The target is the TrkA-C domain protein from Halalkalicoccus.

Target sequence: MDVSETDLPGVGKRFEVDLEEGGVAVVVIHNSGRRELFYRESPDADGEELLDLTDEESRVVGSILEGAFFQPVRTESPEATLGEGVILEWYTLNGETPVVGETLEEARVRERTGSTVIAVERGEECIASPEADFTLEEGDIVIAVGTRENQRDLEELLE

Starting binder sequence: QSRRRRRRLRFMRIILEGLVDYFRQNPGFSLEDFINLMLQVARHYGVSYEEIRDEIERAVRRAFQ

Predicted structure:
Amino acid sequence: MDVSETDLPGVGKRFEVDLEEGGVAVVVIHNSGRRELFYRESPDADGEELLDLTDEESRVVGSILEGAFFQPVRTESPEATLGEGVILEWYTLNGETPVVGETLEEARVRERTGSTVIAVERGEECIASPEADFTLEEGDIVIAVGTRENQRDLEELLE
Amino acid sequence: QSRRRRRRLRFMRIILEGLVDYFRQNPGFSLEDFINLMLQVARHYGVSYEEIRDEIERAVRRAFQ
């Protein structure tokens, strides 16, 4: 067994893993759902708390640590890897929105703003990756990805 | 309640598919960027990570093989 497990009555469980480079990783999972991660440099050392995570945070971090979902794709040029961060925004179209009644192709959203429409909510439906011939209608909620500047331009386009 | 919850989850899943398509067409974004956008979607629809964990894991696999 590569993992040592200890019950902590009234608190939760503690797991200990000896590290190849030395030291011990200690994880305490509390009955509350919180997770604490400690590092102990030697058997006699006090553990140093590295992270104190909520249940949700631990699931994200754990998925990344397991490596089940990541194989790095690396751009060879530093300049090519220095893109701006992108965010999502939700826009509700109204009757005064200039592009209502146009298709995505006609509105040229990406060309005019740099933002990409990745989905549209319409009533009880949601359409992923709408095609170029998708017609924008009053009441649609357009979900777009782009930089903050792209989103400001898109907001102006949809005003 | 059960109907509204299912609607939120359905919409979120559809938007995650759109994100996967976007990342496949726009290589150069990091896993961190992808995860942050997925968490933004979940937050927008009031869906906890626990409720969507499997969908996020599948989306990451599809986007990054």

All structures and binding outcomes here are computed, not measured.

## Variant 1

Problem: In the binder's first helix, F11 rests against target E121, E124, E125 and C126, and I15 against C126 and I143. Evaluate F11Y + I15W against the incumbent, the best design so far, here the starting binder.

Solution: It probably underperforms by a wide margin. No reliable binding pose emerges. Both changes add bulk at the interface, so crowding is plausible, though neither can be blamed alone.

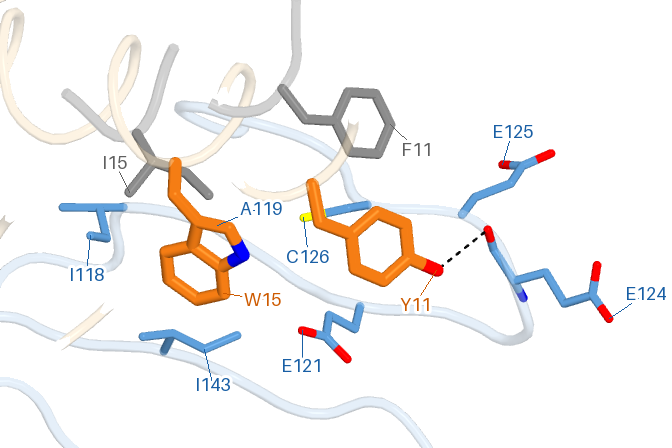
F11Y + I15W near target E121, C126 and I143, with old side chains gray, new ones orange and target residues blue. Only one of the repeated predictions is pictured each time, with dashes for its possible hydrogen bonds; the text counts only contacts that most of the models share.

## Variant 2

Problem: Binder L31, in the second helix, and E50, in the third, make no lasting target contact. Briefly: L31Y + E50D and binding?

Solution: Little predicted effect, so the incumbent stays. The binder repositions and its L39 meets target A68, but neither new side chain engages the target, which probably explains the tie.

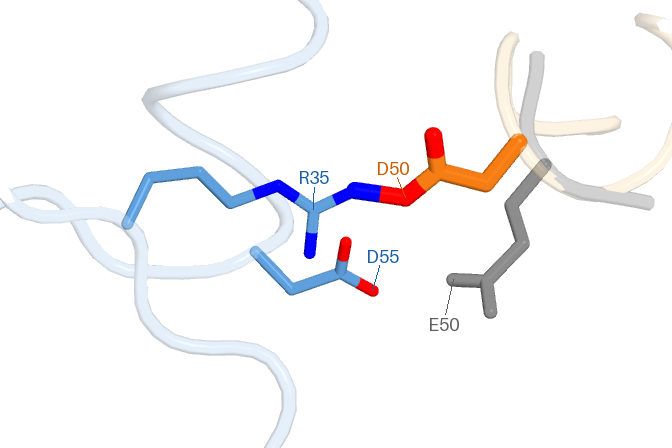
E50D near target R35 and D55, with the old binder overlaid on the new pose.

## Variant 3

Problem: Binder F11 lies against target E121 and E124 through C126, while loop residue N26 hydrogen-bonds to target R110. Would F11E + N26Y loosen the grip?

Solution: Yes, the predicted grip loosens. Y26 keeps the bond to R110 and adds packing, but E11 brings negative charge close to target E121. The binder moves, losing hydrogen bonds from R7, R10 and Y45. Charge repulsion and the missing ring are the likely causes.

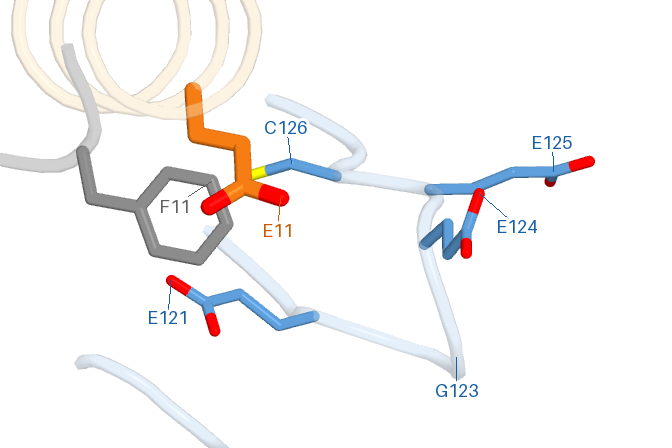
F11E beside target E121, E124, E125 and C126.

## Variant 4

Problem: In the binder's second helix, L37 contacts target V86, I87 and L88, and Y45 both packs and hydrogen-bonds with target W90 and E121. Evaluate L37Y + Y45S against the incumbent.

Solution: It probably falls far short, and the model finds no dependable pose. Tyrosine may overfill the hydrophobic site at 37, while serine is probably too short to replace Y45. Either could be responsible.

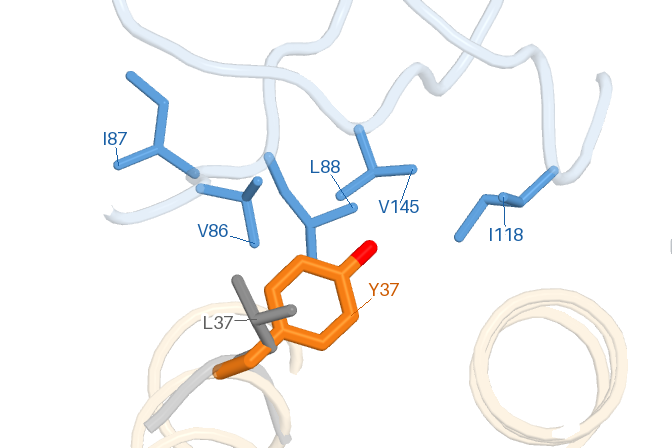
L37Y near target V86, I87 and L88, with the variant overlaid on the earlier design's pose.

## Variant 5

Problem: Binder Y49 and E50, both in the third helix, have no consistent target partners. Briefly: Y49E + E50D and binding?

Solution: Essentially no predicted effect, and the incumbent stands. The pose moves, yet both positions remain unengaged, so the extra negative charge apparently matters little here.

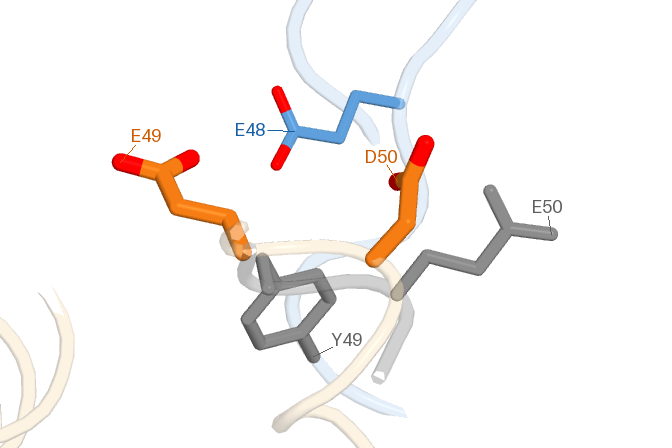
Y49E + E50D near target E48, with the old binder overlaid on the new pose.

## Variant 6

Problem: Binder I15 sits against target C126 and I143, and L31 has no regular contact. Would I15V + L31E cost the binder its grip?

Solution: No, the predicted grip tightens, and this variant becomes the incumbent. The binder resettles with V15 just grazing target I118, A119, C126 and I143, while E31 stays unengaged. A smaller hydrophobic side chain may let the helix seat more comfortably, although a contribution from L31E cannot be excluded.

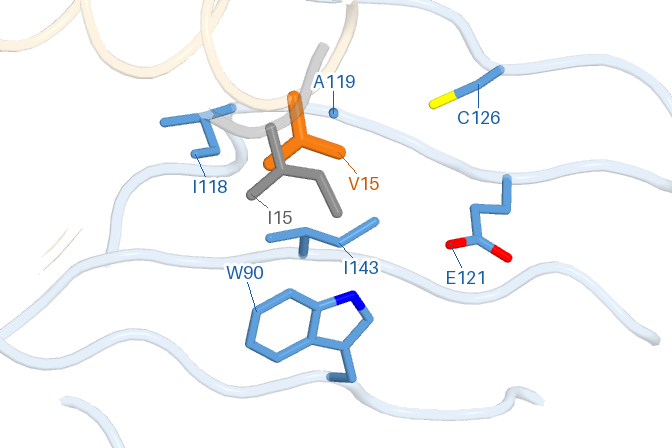
I15V among target I118, A119, C126 and I143.

## Variant 7

Problem: Binder F11 covers target E121 and E124 through C126, and L37 covers V86 through L88. Evaluate F11R + L37A against the incumbent.

Solution: It probably underperforms. R11 forms a salt bridge with target E121 and a hydrogen bond to the G123 backbone, but binder R7 loses its own bond to G123. A37 only brushes target L88. The new polar contacts seemingly cannot repay the packing surrendered at the two sites.

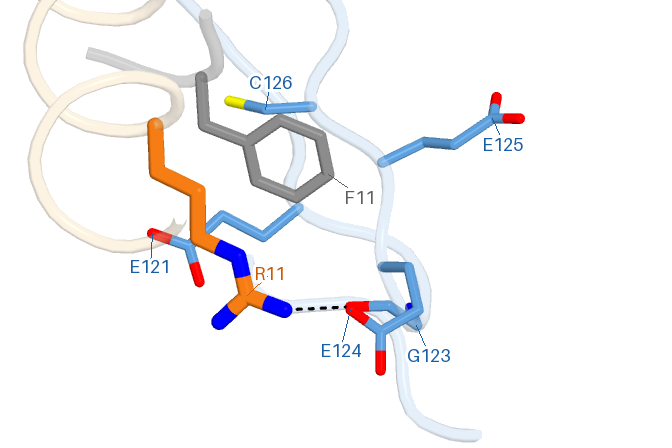
F11R beside target E121, G123 and E124.

## Variant 8

Problem: Binder V15 lightly touches target I118, A119, C126 and I143, and N36, in the second helix, grazes target Q71. Briefly: V15H + N36E and binding?

Solution: A large predicted impairment. H15 presses against target W90, A119, E121 and I143, and E36 finds no partner. Binder Y22 loses its packing with I118, and Y45 its hydrogen bond to W90. The larger, polar ring may disturb neighboring contacts, which fits a preference for something small at 15.

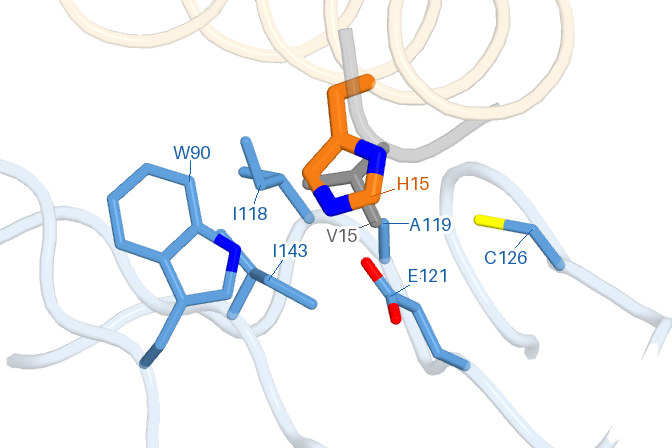
V15H among target W90, A119, E121 and I143.

## Variant 9

Problem: In the binder's first helix, R7 salt-bridges to target E124 and hydrogen-bonds to the G123 backbone, while G18 skims I118, A128 and S129. Would R7H + G18T weaken the grip?

Solution: Yes, the modelled grip weakens. H7 merely leans on E124, and T18 meets A128. The binder shifts, breaking its I14, D21 and Y22 contacts with target I127, S129 and I118, respectively. Both the lost salt bridge and the added bulk at 18 could contribute.

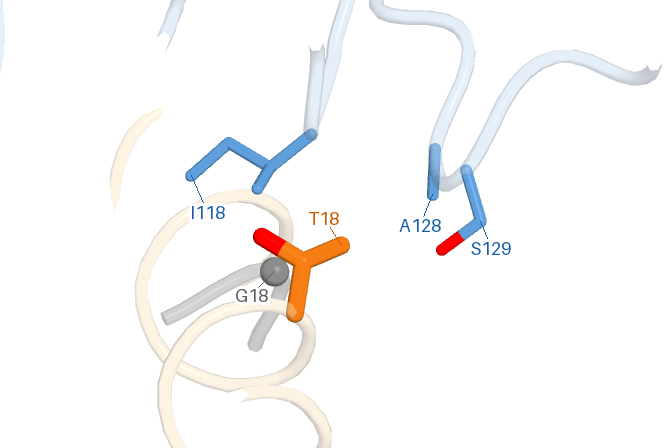
G18T facing target I118, A128 and S129.

## Variant 10

Problem: Binder E32, in the second helix, and E50, in the third, hold no stable target contact. Evaluate E32Q + E50K against the incumbent.

Solution: It probably matches the incumbent, which is kept. Neither replacement finds a partner, so removing one charge and reversing another appears harmless at these sites.

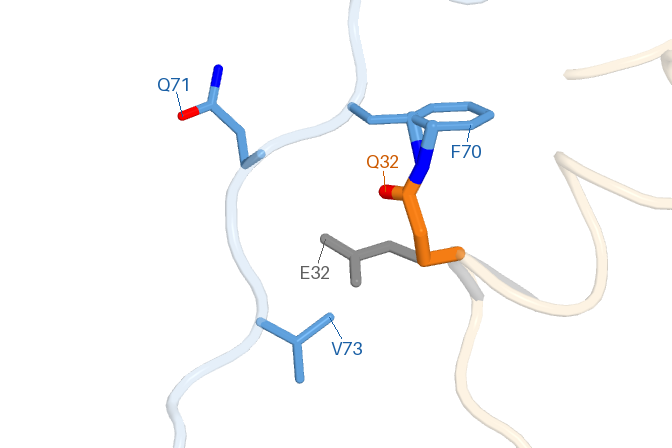
E32Q near target F70, Q71 and V73, with the old binder overlaid on the new pose.

## Variant 11

Problem: Binder G18 lies just within reach of target I118, A128 and S129, while R53, in the third helix, is unengaged. Briefly: G18L + R53M and binding?

Solution: Predicted binding suffers badly. L18 contacts I118 and A128, and M53 remains unengaged. The binder moves: R7 gains packing with target E124, but I14 leaves I127 and A128, and D21 loses its bond to S129. The losses resemble those with threonine, suggesting that a bulky side chain at 18 props the helix away from the target.

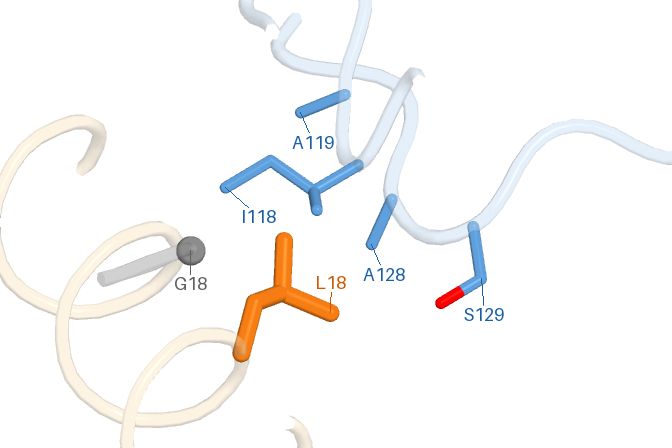
G18L facing target I118, A119, A128 and S129.

## Variant 12

Problem: Binder E32 has no firm partner, whereas Y45 hydrogen-bonds to target W90 and E121 and rests against the latter. Would E32I + Y45I lose grip?

Solution: Yes, the computed grip loosens greatly. I32 reaches target F69, but I45 falls out of contact. In the altered pose, binder F11 trades target E124 for W90 and I143, and R7 and R10 lose their bonds to the target backbone. Isoleucine cannot supply tyrosine's hydrogen bonds, a likely cause, though I32 may also draw the binder out of place.

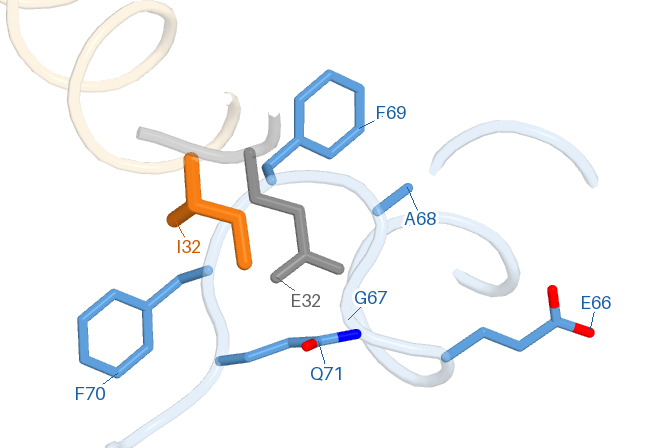
E32I near target A68, F69 and F70.

## Variant 13

Problem: In the binder's second helix, E32 is unengaged and V41 makes glancing contact with target L88 and W90. Evaluate E32A + V41A against the incumbent.

Solution: It probably outperforms the incumbent and takes its place, carrying I15V + L31E forward. A41 nestles against W90, A32 grazes target R74, and binder L37 now also reaches V145. Alanine favors helices, and its small size may allow a closer approach. The two contributions cannot be separated.

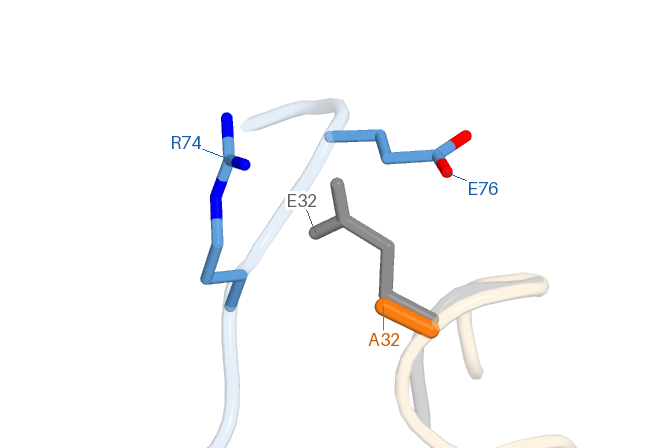
E32A near target R74 and E76, with the old binder overlaid on the new pose.

## Variant 14

Problem: In the binder's first helix, R10 hydrogen-bonds to the backbone of target E124, and I14 lies along C126, I127 and A128. Briefly: R10Q + I14V and binding?

Solution: No clear predicted effect, so the incumbent remains. Q10 drops the bond, V14 keeps all three partners, and a shift brings binder N36 against target F70. Valine seems sufficient at 14, and the R10 bond looks dispensable or is compensated.

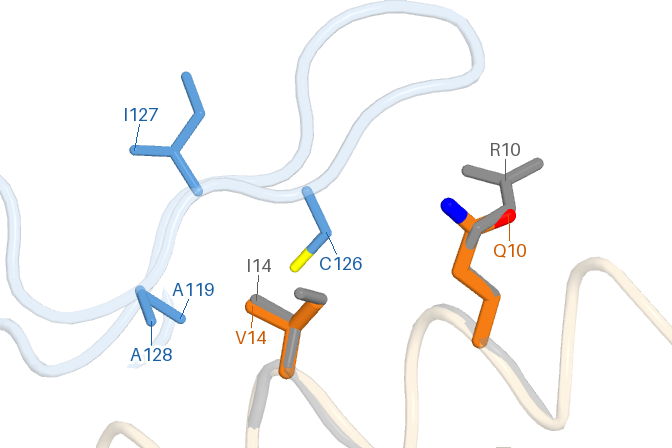
R10Q + I14V near target C126, I127 and A128, with the old binder overlaid on the new pose.

## Variant 15

Problem: Binder R10 bonds to the backbone of target E124, and R53 has no persistent contact. Would R10H + R53Y slacken the grip?

Solution: No, the predicted grip stays about the same, and the incumbent is retained. The pose adjusts, with neither new residue engaging the target. This second tolerated replacement suggests that R10 contributes little.

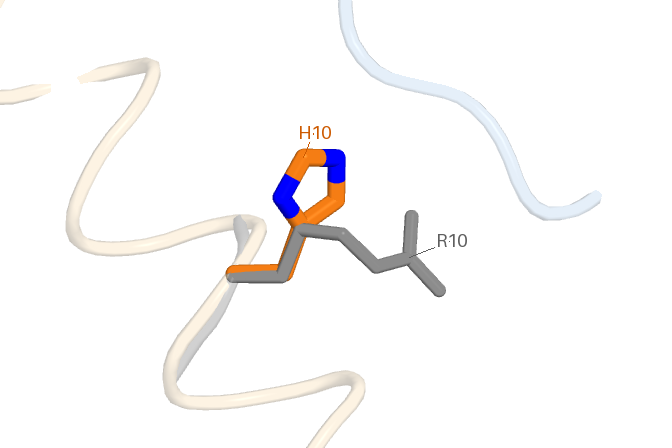
R10H, with the old binder overlaid on the new pose and no target residue close enough to draw.

## Variant 16

Problem: In the binder's second helix, L37 contacts target V86, I87, L88 and V145, and R43 brushes target F69. Evaluate L37V + R43T against the incumbent.

Solution: It probably performs about equally and is not adopted. V37 gives up V145 but holds V86 through L88, while T43 is out of contact. Valine apparently preserves the essential hydrophobic packing that alanine did not.

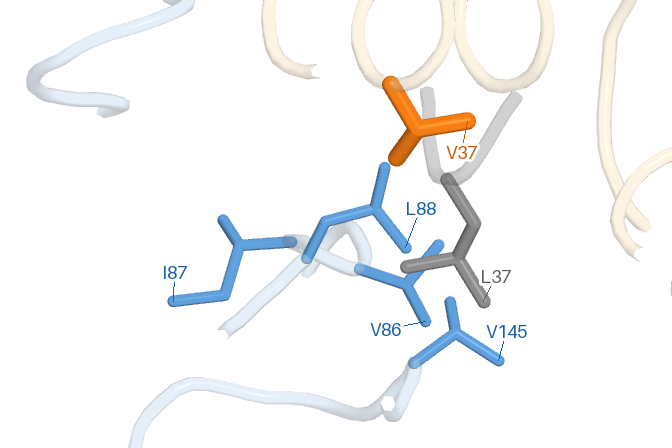
L37V near target V86, I87, L88 and V145.

## Variant 17

Problem: Binder loop residue F29 leans on target V86, and A41 on target W90. Briefly: F29G + A41E and binding?

Solution: The prediction is impaired binding. G29 loses contact, and E41 only skims L88 and W90. As the binder shifts, its V15 gains packing with target I143, but L37 loses V145. Removing a ring and placing a charge beside hydrophobic residues could each explain the decline.

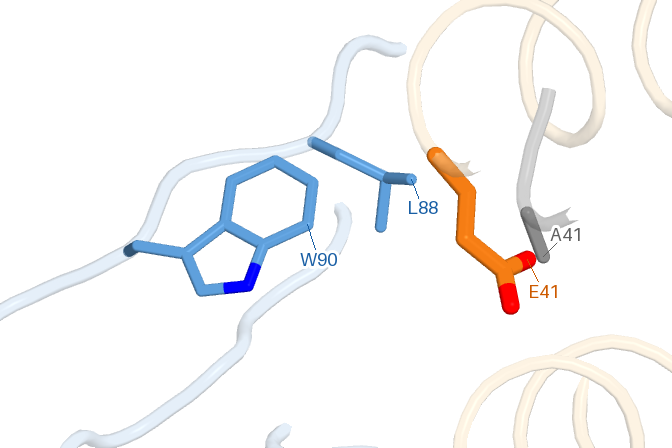
A41E beside target L88 and W90.

## What the target favors

The best design is variant 13, with I15V + L31E + E32A + V41A. It is predicted to bind better than the start, with a confidently modelled interface.

Final binder sequence: QSRRRRRRLRFMRIVLEGLVDYFRQNPGFSEADFINLMLQAARHYGVSYEEIRDEIERAVRRAFQ

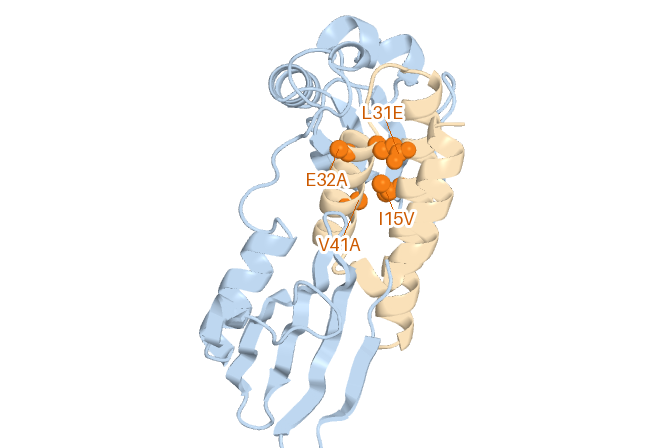
The final complex, with the target pale blue, the binder pale orange and side chains that differ from the start as orange spheres.

Because changes came in pairs, preferences at single positions are inferences. Along the binder's first helix, the predictions favor arginine at 7 for target G123 and E124, phenylalanine at 11, and isoleucine or valine at 14 for target C126 through A128. Close approach seems to suit valine at 15 and glycine at 18. Binder L19, D21, Y22, N26, Q40 and H44 also contact the target, but were never tested in isolation.

Around target V86 through W90, the predictions favor phenylalanine at binder position 29, leucine or valine at 37, alanine at 41, and tyrosine at 45 to hydrogen-bond with W90 and E121. Binder positions 10, 31, 43, 49, 50 and 53 appear tolerant, and 32 accepts alanine or glutamine.

The predictions argue against bulk at binder positions 15 and 18, charge at 11 or 41, and loss of Y45. A new contact offers little when it displaces established ones.